The target is a phage gp6-like head-tail connector protein: MDSEKSLIKATKLMDELHIDYSPEEETTIDNLITTAKALVDEAIDDMDNVNLPEDPLYISAIKALATQMYYDRTLSAGKAPAVKLLIAHLQIKYGGKHGT

The starting binder is an antibody Fv with heavy and light variable domains: VH: QVQLVESGGGVVRPGRSLRLSCAASGFTFSDYAMNWVRQAPGKGLEWVAYITSTGDFIYYRDSVKGRFTISRDDSKNTLYLQMNSLRTEDTAVYYCARDSKLPEDGGVYTYVMDVWGLGTTVTVSS VL: DIVMTQSPLSLSVTPGEPASISCRSSQSLVRSDGHTYLDWYLQKPGHSPQLLIYLASNRFSGVPDRFSGSGSGTEYTLKISRVEAEDVGVYYCMQNLRLPRTFGQGTKLEIK

The site has two adjoining parts. Heavy CDR-H2 lies against a helical surface around target P53, E54, Y58 and I62, while light CDR-L3 follows a partly acidic target loop running from D46 to N51, joined there by CDR-L1 and CDR-H3. Residues are numbered sequentially along each chain.

All structures here, and every gain, loss or neutral result, are computed rather than measured. Each mutant is made from and compared with the parent sequence, meaning the best design so far.

## Mutant 1

Heavy I58L alters a side chain resting on target L7, and light R98H replaces an arginine salt-bridged to target D46 and D48. Predicted binding is reduced, and the complex cannot be modelled reliably. Histidine is shorter and mostly neutral, so lost charge pairing may contribute.

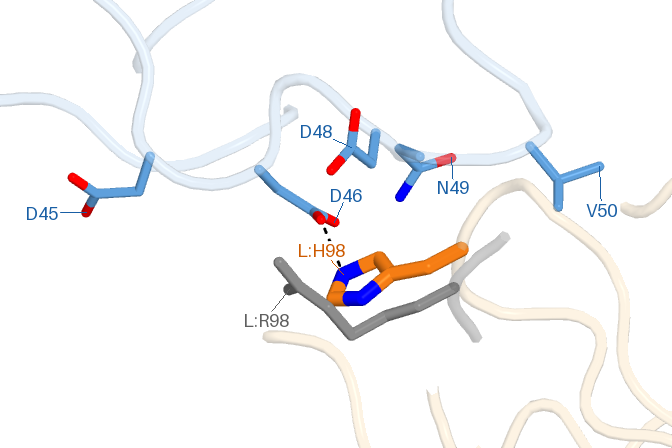
Light R98H near target D46 and D48, with the old side chain gray, the new one orange and target residues blue. The close-ups each come from a single predicted structure, whose polar contacts are dashed; only those that persist from model to model count as bonds in the text.

## Mutant 2

Light L97I and R101N both concern target V50, which light L97 holds by a backbone hydrogen bond and light R101 by packing. The result is a large predicted loss, with no trustworthy structure. Isoleucine's branching could strain the backbone, or asparagine could be too short to reach the valine.

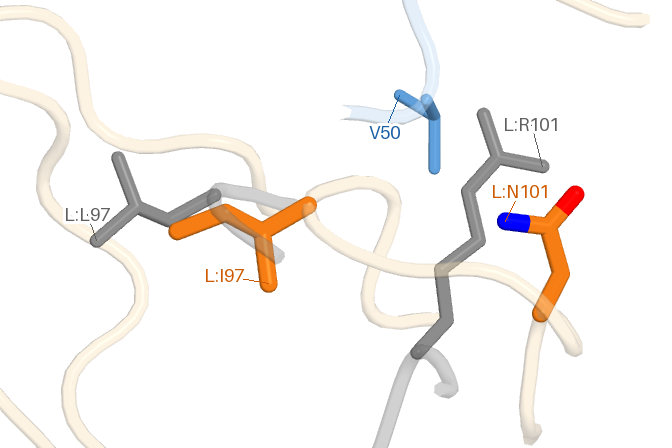
Light L97I and R101N beside target V50.

## Mutant 3

Heavy G55I and light N96D change residues that only graze target L7 and V50, respectively. The pair is expected to hurt badly, and the antibody's placement becomes uncertain. Such faint contacts do not explain the loss, although the heavy loop may need glycine's flexibility.

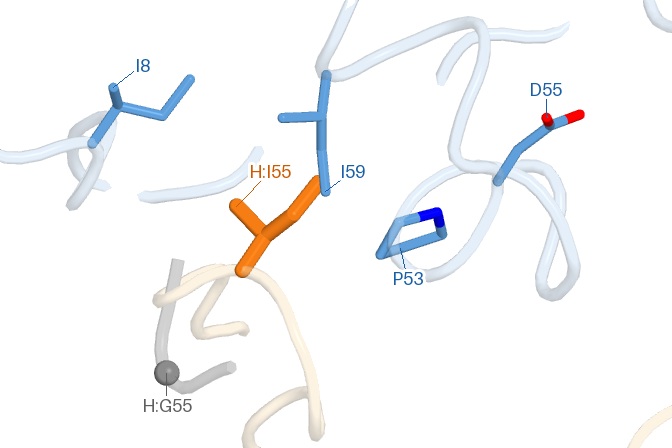
Heavy G55I overlaid on the parent pose, near target I8, P53, D55 and I59.

## Mutant 4

Heavy Y59T removes a ring lying against target P53. Light N96V and R101V replace residues that respectively brush and press against target V50. Predicted binding is sharply reduced, with no dependable pose. Aromatic rings pack well on proline, so that missing contact is one possible cause.

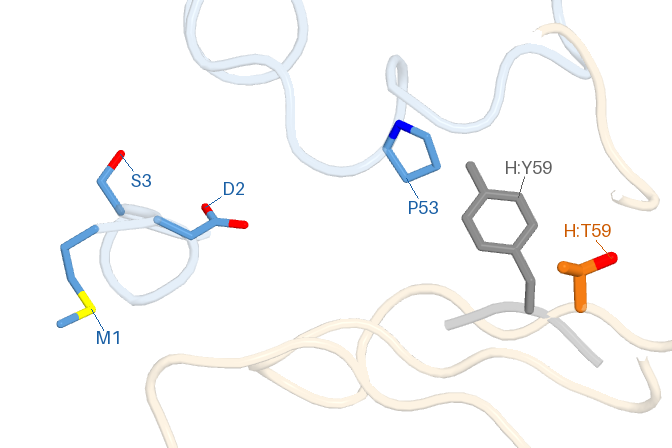
Heavy Y59T with target M1, D2, S3 and P53.

## Mutant 5

Heavy D56S and light L99N affect two backbone pairings: heavy D56 bonds to target L7 and touches I8, while light L99 bonds to target D48 and touches V50. The combination is predicted to be very harmful. New contacts cannot be assigned, but small polar side chains might loosen the packing around those bonds.

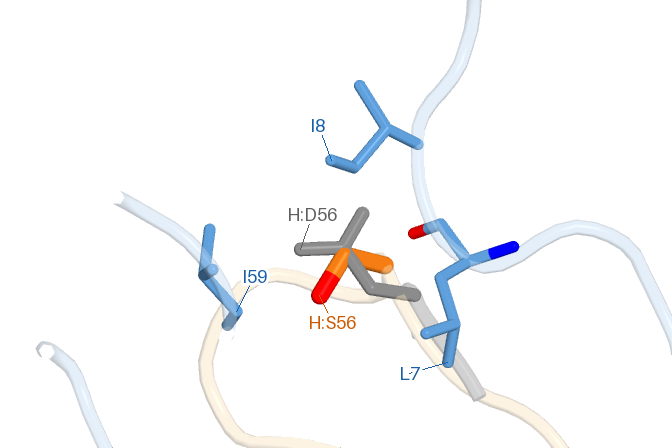
Heavy D56S near target L7, I8 and I59.

## Mutant 6

Heavy G55R and D56N alter neighbours that meet target L7, the first marginally and the second through its backbone. A predicted loss follows, and the binding geometry is unresolved. Losing glycine may again restrict the loop, though the shift toward positive charge could also matter.

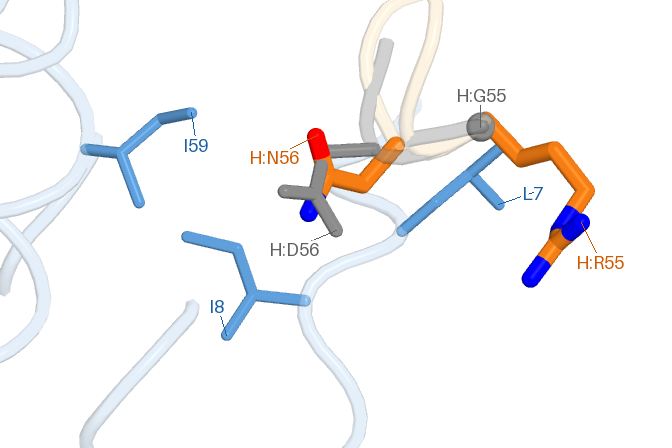
Heavy G55R and D56N overlaid on the parent pose, near target L7, I8 and I59.

## Mutant 7

Heavy F57D replaces a ring nestled among target S6, K37, P53, Y58, I59 and I62. Light R31K changes a residue that salt-bridges target D46 and hydrogen-bonds to N49. Predicted binding is greatly reduced, and no convincing complex emerges. Putting a charge into a largely hydrophobic patch is a likely cost, though it is not tested alone.

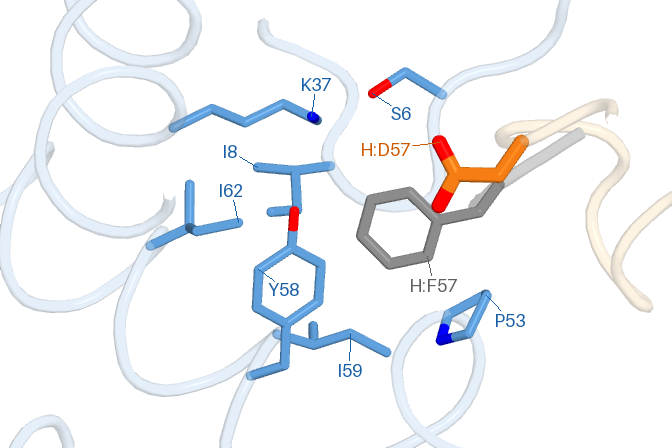
Heavy F57D among target K37, P53, Y58, I59 and I62.

## Mutant 8

Heavy F57S, I58Y and Y59V rewrite a stretch that touches that same patch, target L7 and target P53, respectively. This is expected to hurt. With no reliable model, a reasonable guess is that serine and valine cover target P53 less well than two rings. The starting design remains the parent sequence.

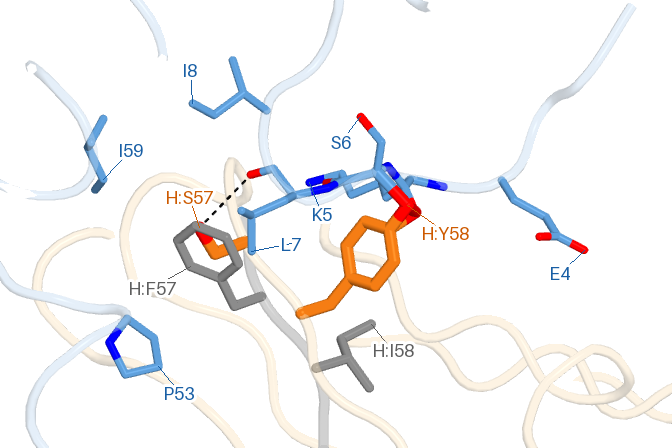
Heavy F57S and I58Y near target K5, L7, P53 and I59.

## Mutant 9

Heavy Y111F trims the hydroxyl from a ring touching target N51 and E54. Light R98K changes the partner of target D46 and D48, and light L99K replaces the leucine on target V50. Together they give a predicted gain, and all three enter the parent sequence.

Heavy F111 keeps the same neighbours. Light K98 still bridges to target D46 but only packs against D48. Light K99 retains leucine's contacts, adding packing on target D48 and a hydrogen bond to the target M47 backbone. Lysine plausibly suits this acidic loop by combining a hydrocarbon stem with a positive tip, but no single substitution can be credited.

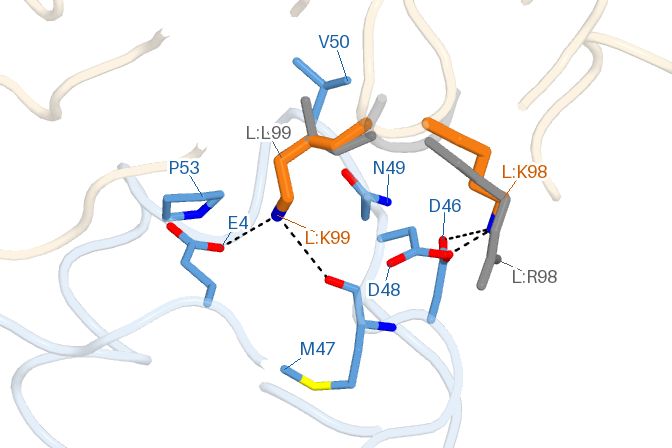
Light R98K and L99K along target D46, M47, D48 and V50.

## Mutant 10

Heavy E104P and light H35Y change residues without lasting target contact, while light K99L removes the lysine bonded to target M47. Predicted binding is essentially unchanged, and the parent sequence is kept. Leucine preserves the backbone bond to target D48 and the packing on V50, suggesting that lysine's extra contacts are dispensable.

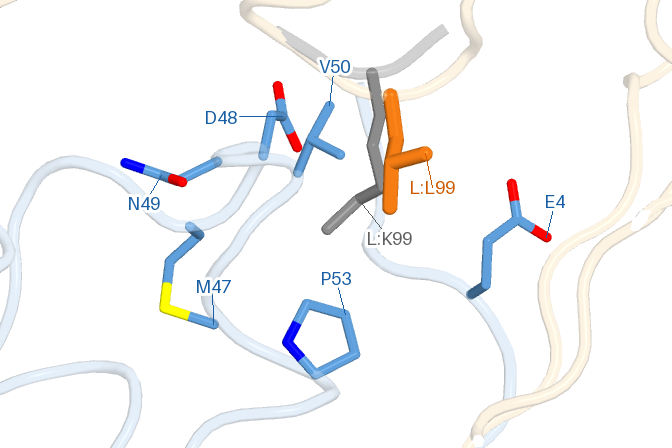
Light K99L near target M47, D48 and V50.

## Mutant 11

Light K99L, at the residue facing target M47, D48 and V50, now comes with light T36N, at a position making no consistent contact. The predicted loss is large, and no pose is credible. Since leucine is tolerated in mutant 10, suspicion falls on light T36N or the combination, perhaps through a change in loop shape.

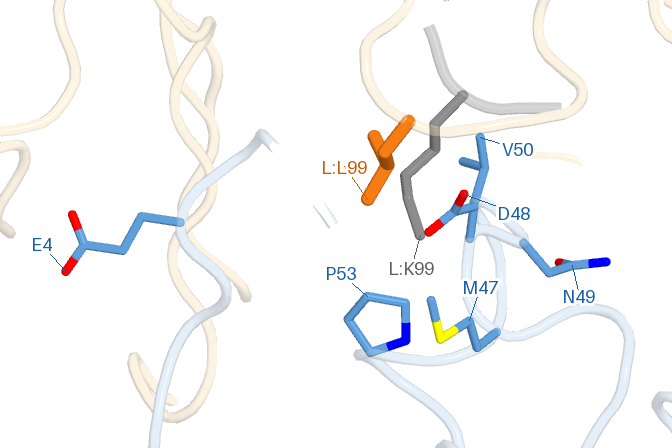
Light K99L with target M47, D48, N49 and V50.

## Mutant 12

Heavy D56W replaces the aspartate contacting target L7 and I8, and heavy I58D replaces the isoleucine on target L7. Predicted binding is improved, and both substitutions are carried forward.

Heavy W56 packs against target K9, I33, I59 and K63, and its backbone hydrogen-bonds to K9. Heavy D58 forms a salt bridge with target K5, and the backbone of heavy T54 gains a hydrogen bond to target K12. The broad indole probably suits a surface of isoleucines and lysine stems, while aspartate complements a positive charge. Their separate contributions are unknown.

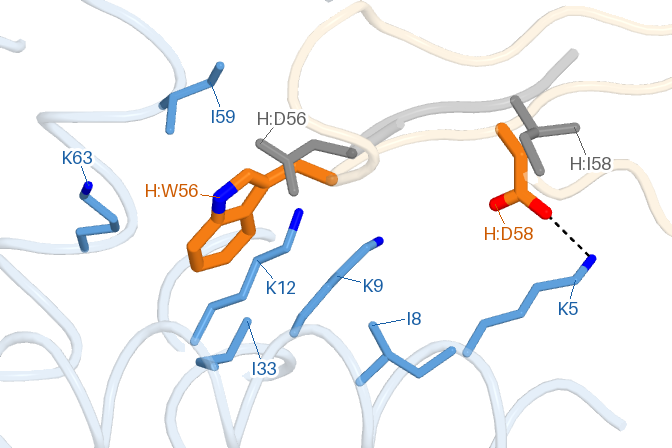
Heavy D56W and I58D among target K5, K9, K12, I33, I59 and K63.

## Mutant 13

Heavy S30D adds a charge where there is no stable target contact, and light K99L again removes the lysine reaching target M47. The pair is predicted to be harmless but offers no clear gain, so the parent sequence stands. Leucine still meets target D48 and V50, which seems sufficient.

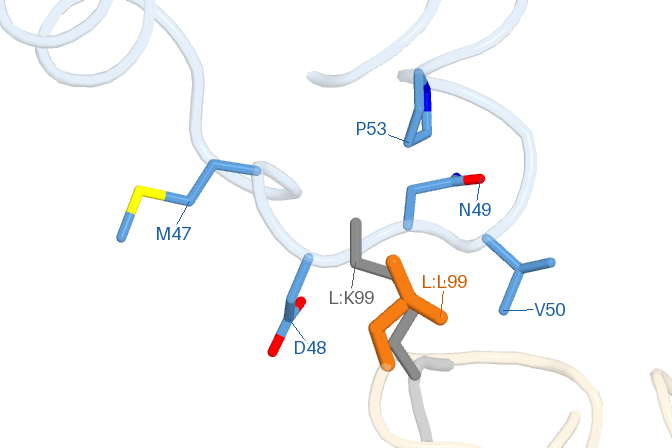
Light K99L beside target M47, D48, V50 and P53.

## Mutant 14

Heavy D31S changes a residue with no regular target partner, and heavy W56D takes the indole away from target K9, I33, I59 and K63. This is expected to hurt severely. The antibody adopts a different pose, with heavy D56 salt-bridged to target K79 and touching K84. Tryptophan may therefore anchor the parent pose, although two residues change at once.

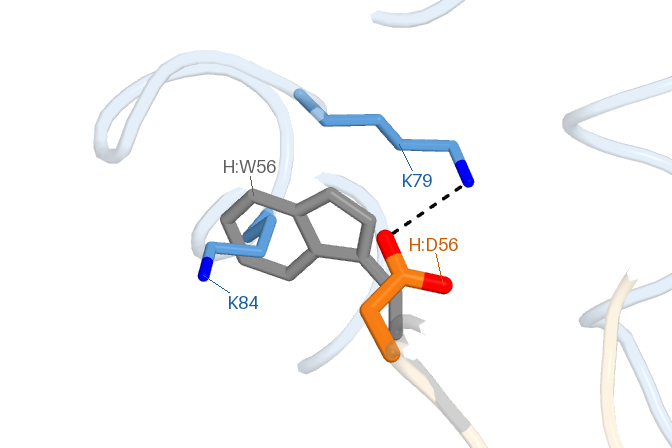
Heavy W56D near target K79 and K84, with the parent overlaid on the mutant's pose.

## Mutant 15

Heavy M34F alters a residue lacking steady contact, heavy T54D one whose backbone bonds to target K12, and light K98R the lysine paired with target D46. The set is predicted to be harmful and is not kept.

Heavy D54 keeps the backbone bond and light R98 regains its bridge to target D48, but heavy A33 loses contact with target E54. The bulkier heavy F34 might displace its neighbour. An added salt bridge does not guarantee a predicted gain.

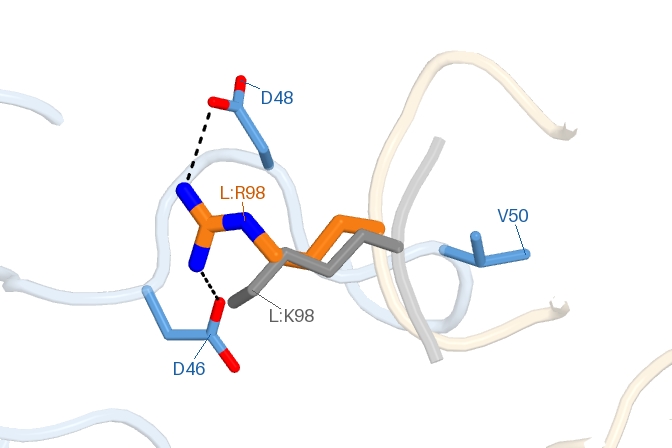
Light K98R near target D46, D48 and V50.

## The resulting design

The best design overall is mutant 12: VH: QVQLVESGGGVVRPGRSLRLSCAASGFTFSDYAMNWVRQAPGKGLEWVAYITSTGWFDYYRDSVKGRFTISRDDSKNTLYLQMNSLRTEDTAVYYCARDSKLPEDGGVYTFVMDVWGLGTTVTVSS VL: DIVMTQSPLSLSVTPGEPASISCRSSQSLVRSDGHTYLDWYLQKPGHSPQLLIYLASNRFSGVPDRFSGSGSGTEYTLKISRVEAEDVGVYYCMQNLKKPRTFGQGTKLEIK

It carries heavy D56W, I58D and Y111F with light R98K and L99K. Its predicted binding is greatly improved over the start, and its interface is modelled with moderate confidence.

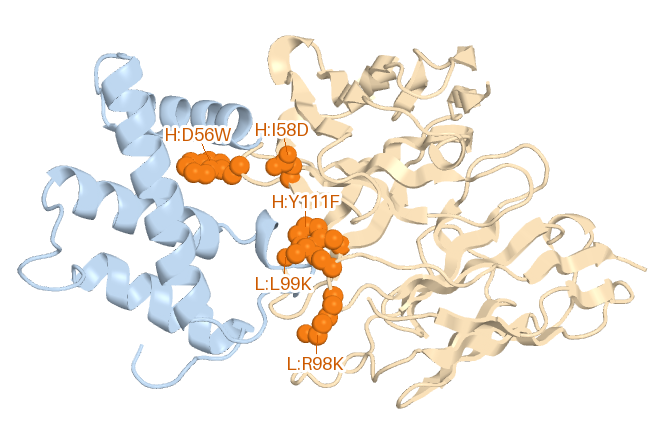
The final complex, with the target pale blue, the binder pale orange and side chains differing from the start as orange spheres.

## What the predictions favor

On the helical surface, the predictions favor an aromatic CDR-H2: heavy W56 against target I33 and I59, heavy F57 against target Y58 and I62, and heavy Y50 and Y59 around target P53. Acidic heavy D58 complements target K5, while small heavy A33, T52 and S53 join the ring of heavy F111 around target E54.

Along the acidic loop, they favor backbone pairing through light 97 and 99, a positive side chain at light 98, and long side chains at light 99 and 101 to cover target V50. Either lysine or leucine appears to serve at light 99.

Predicted losses accompany removing the CDR-H2 rings, enlarging heavy G55, shortening light R101, and changing heavy M34 or light T36 away from the contacts. All come from combined substitutions, so they are changes to be wary of rather than individually established causes.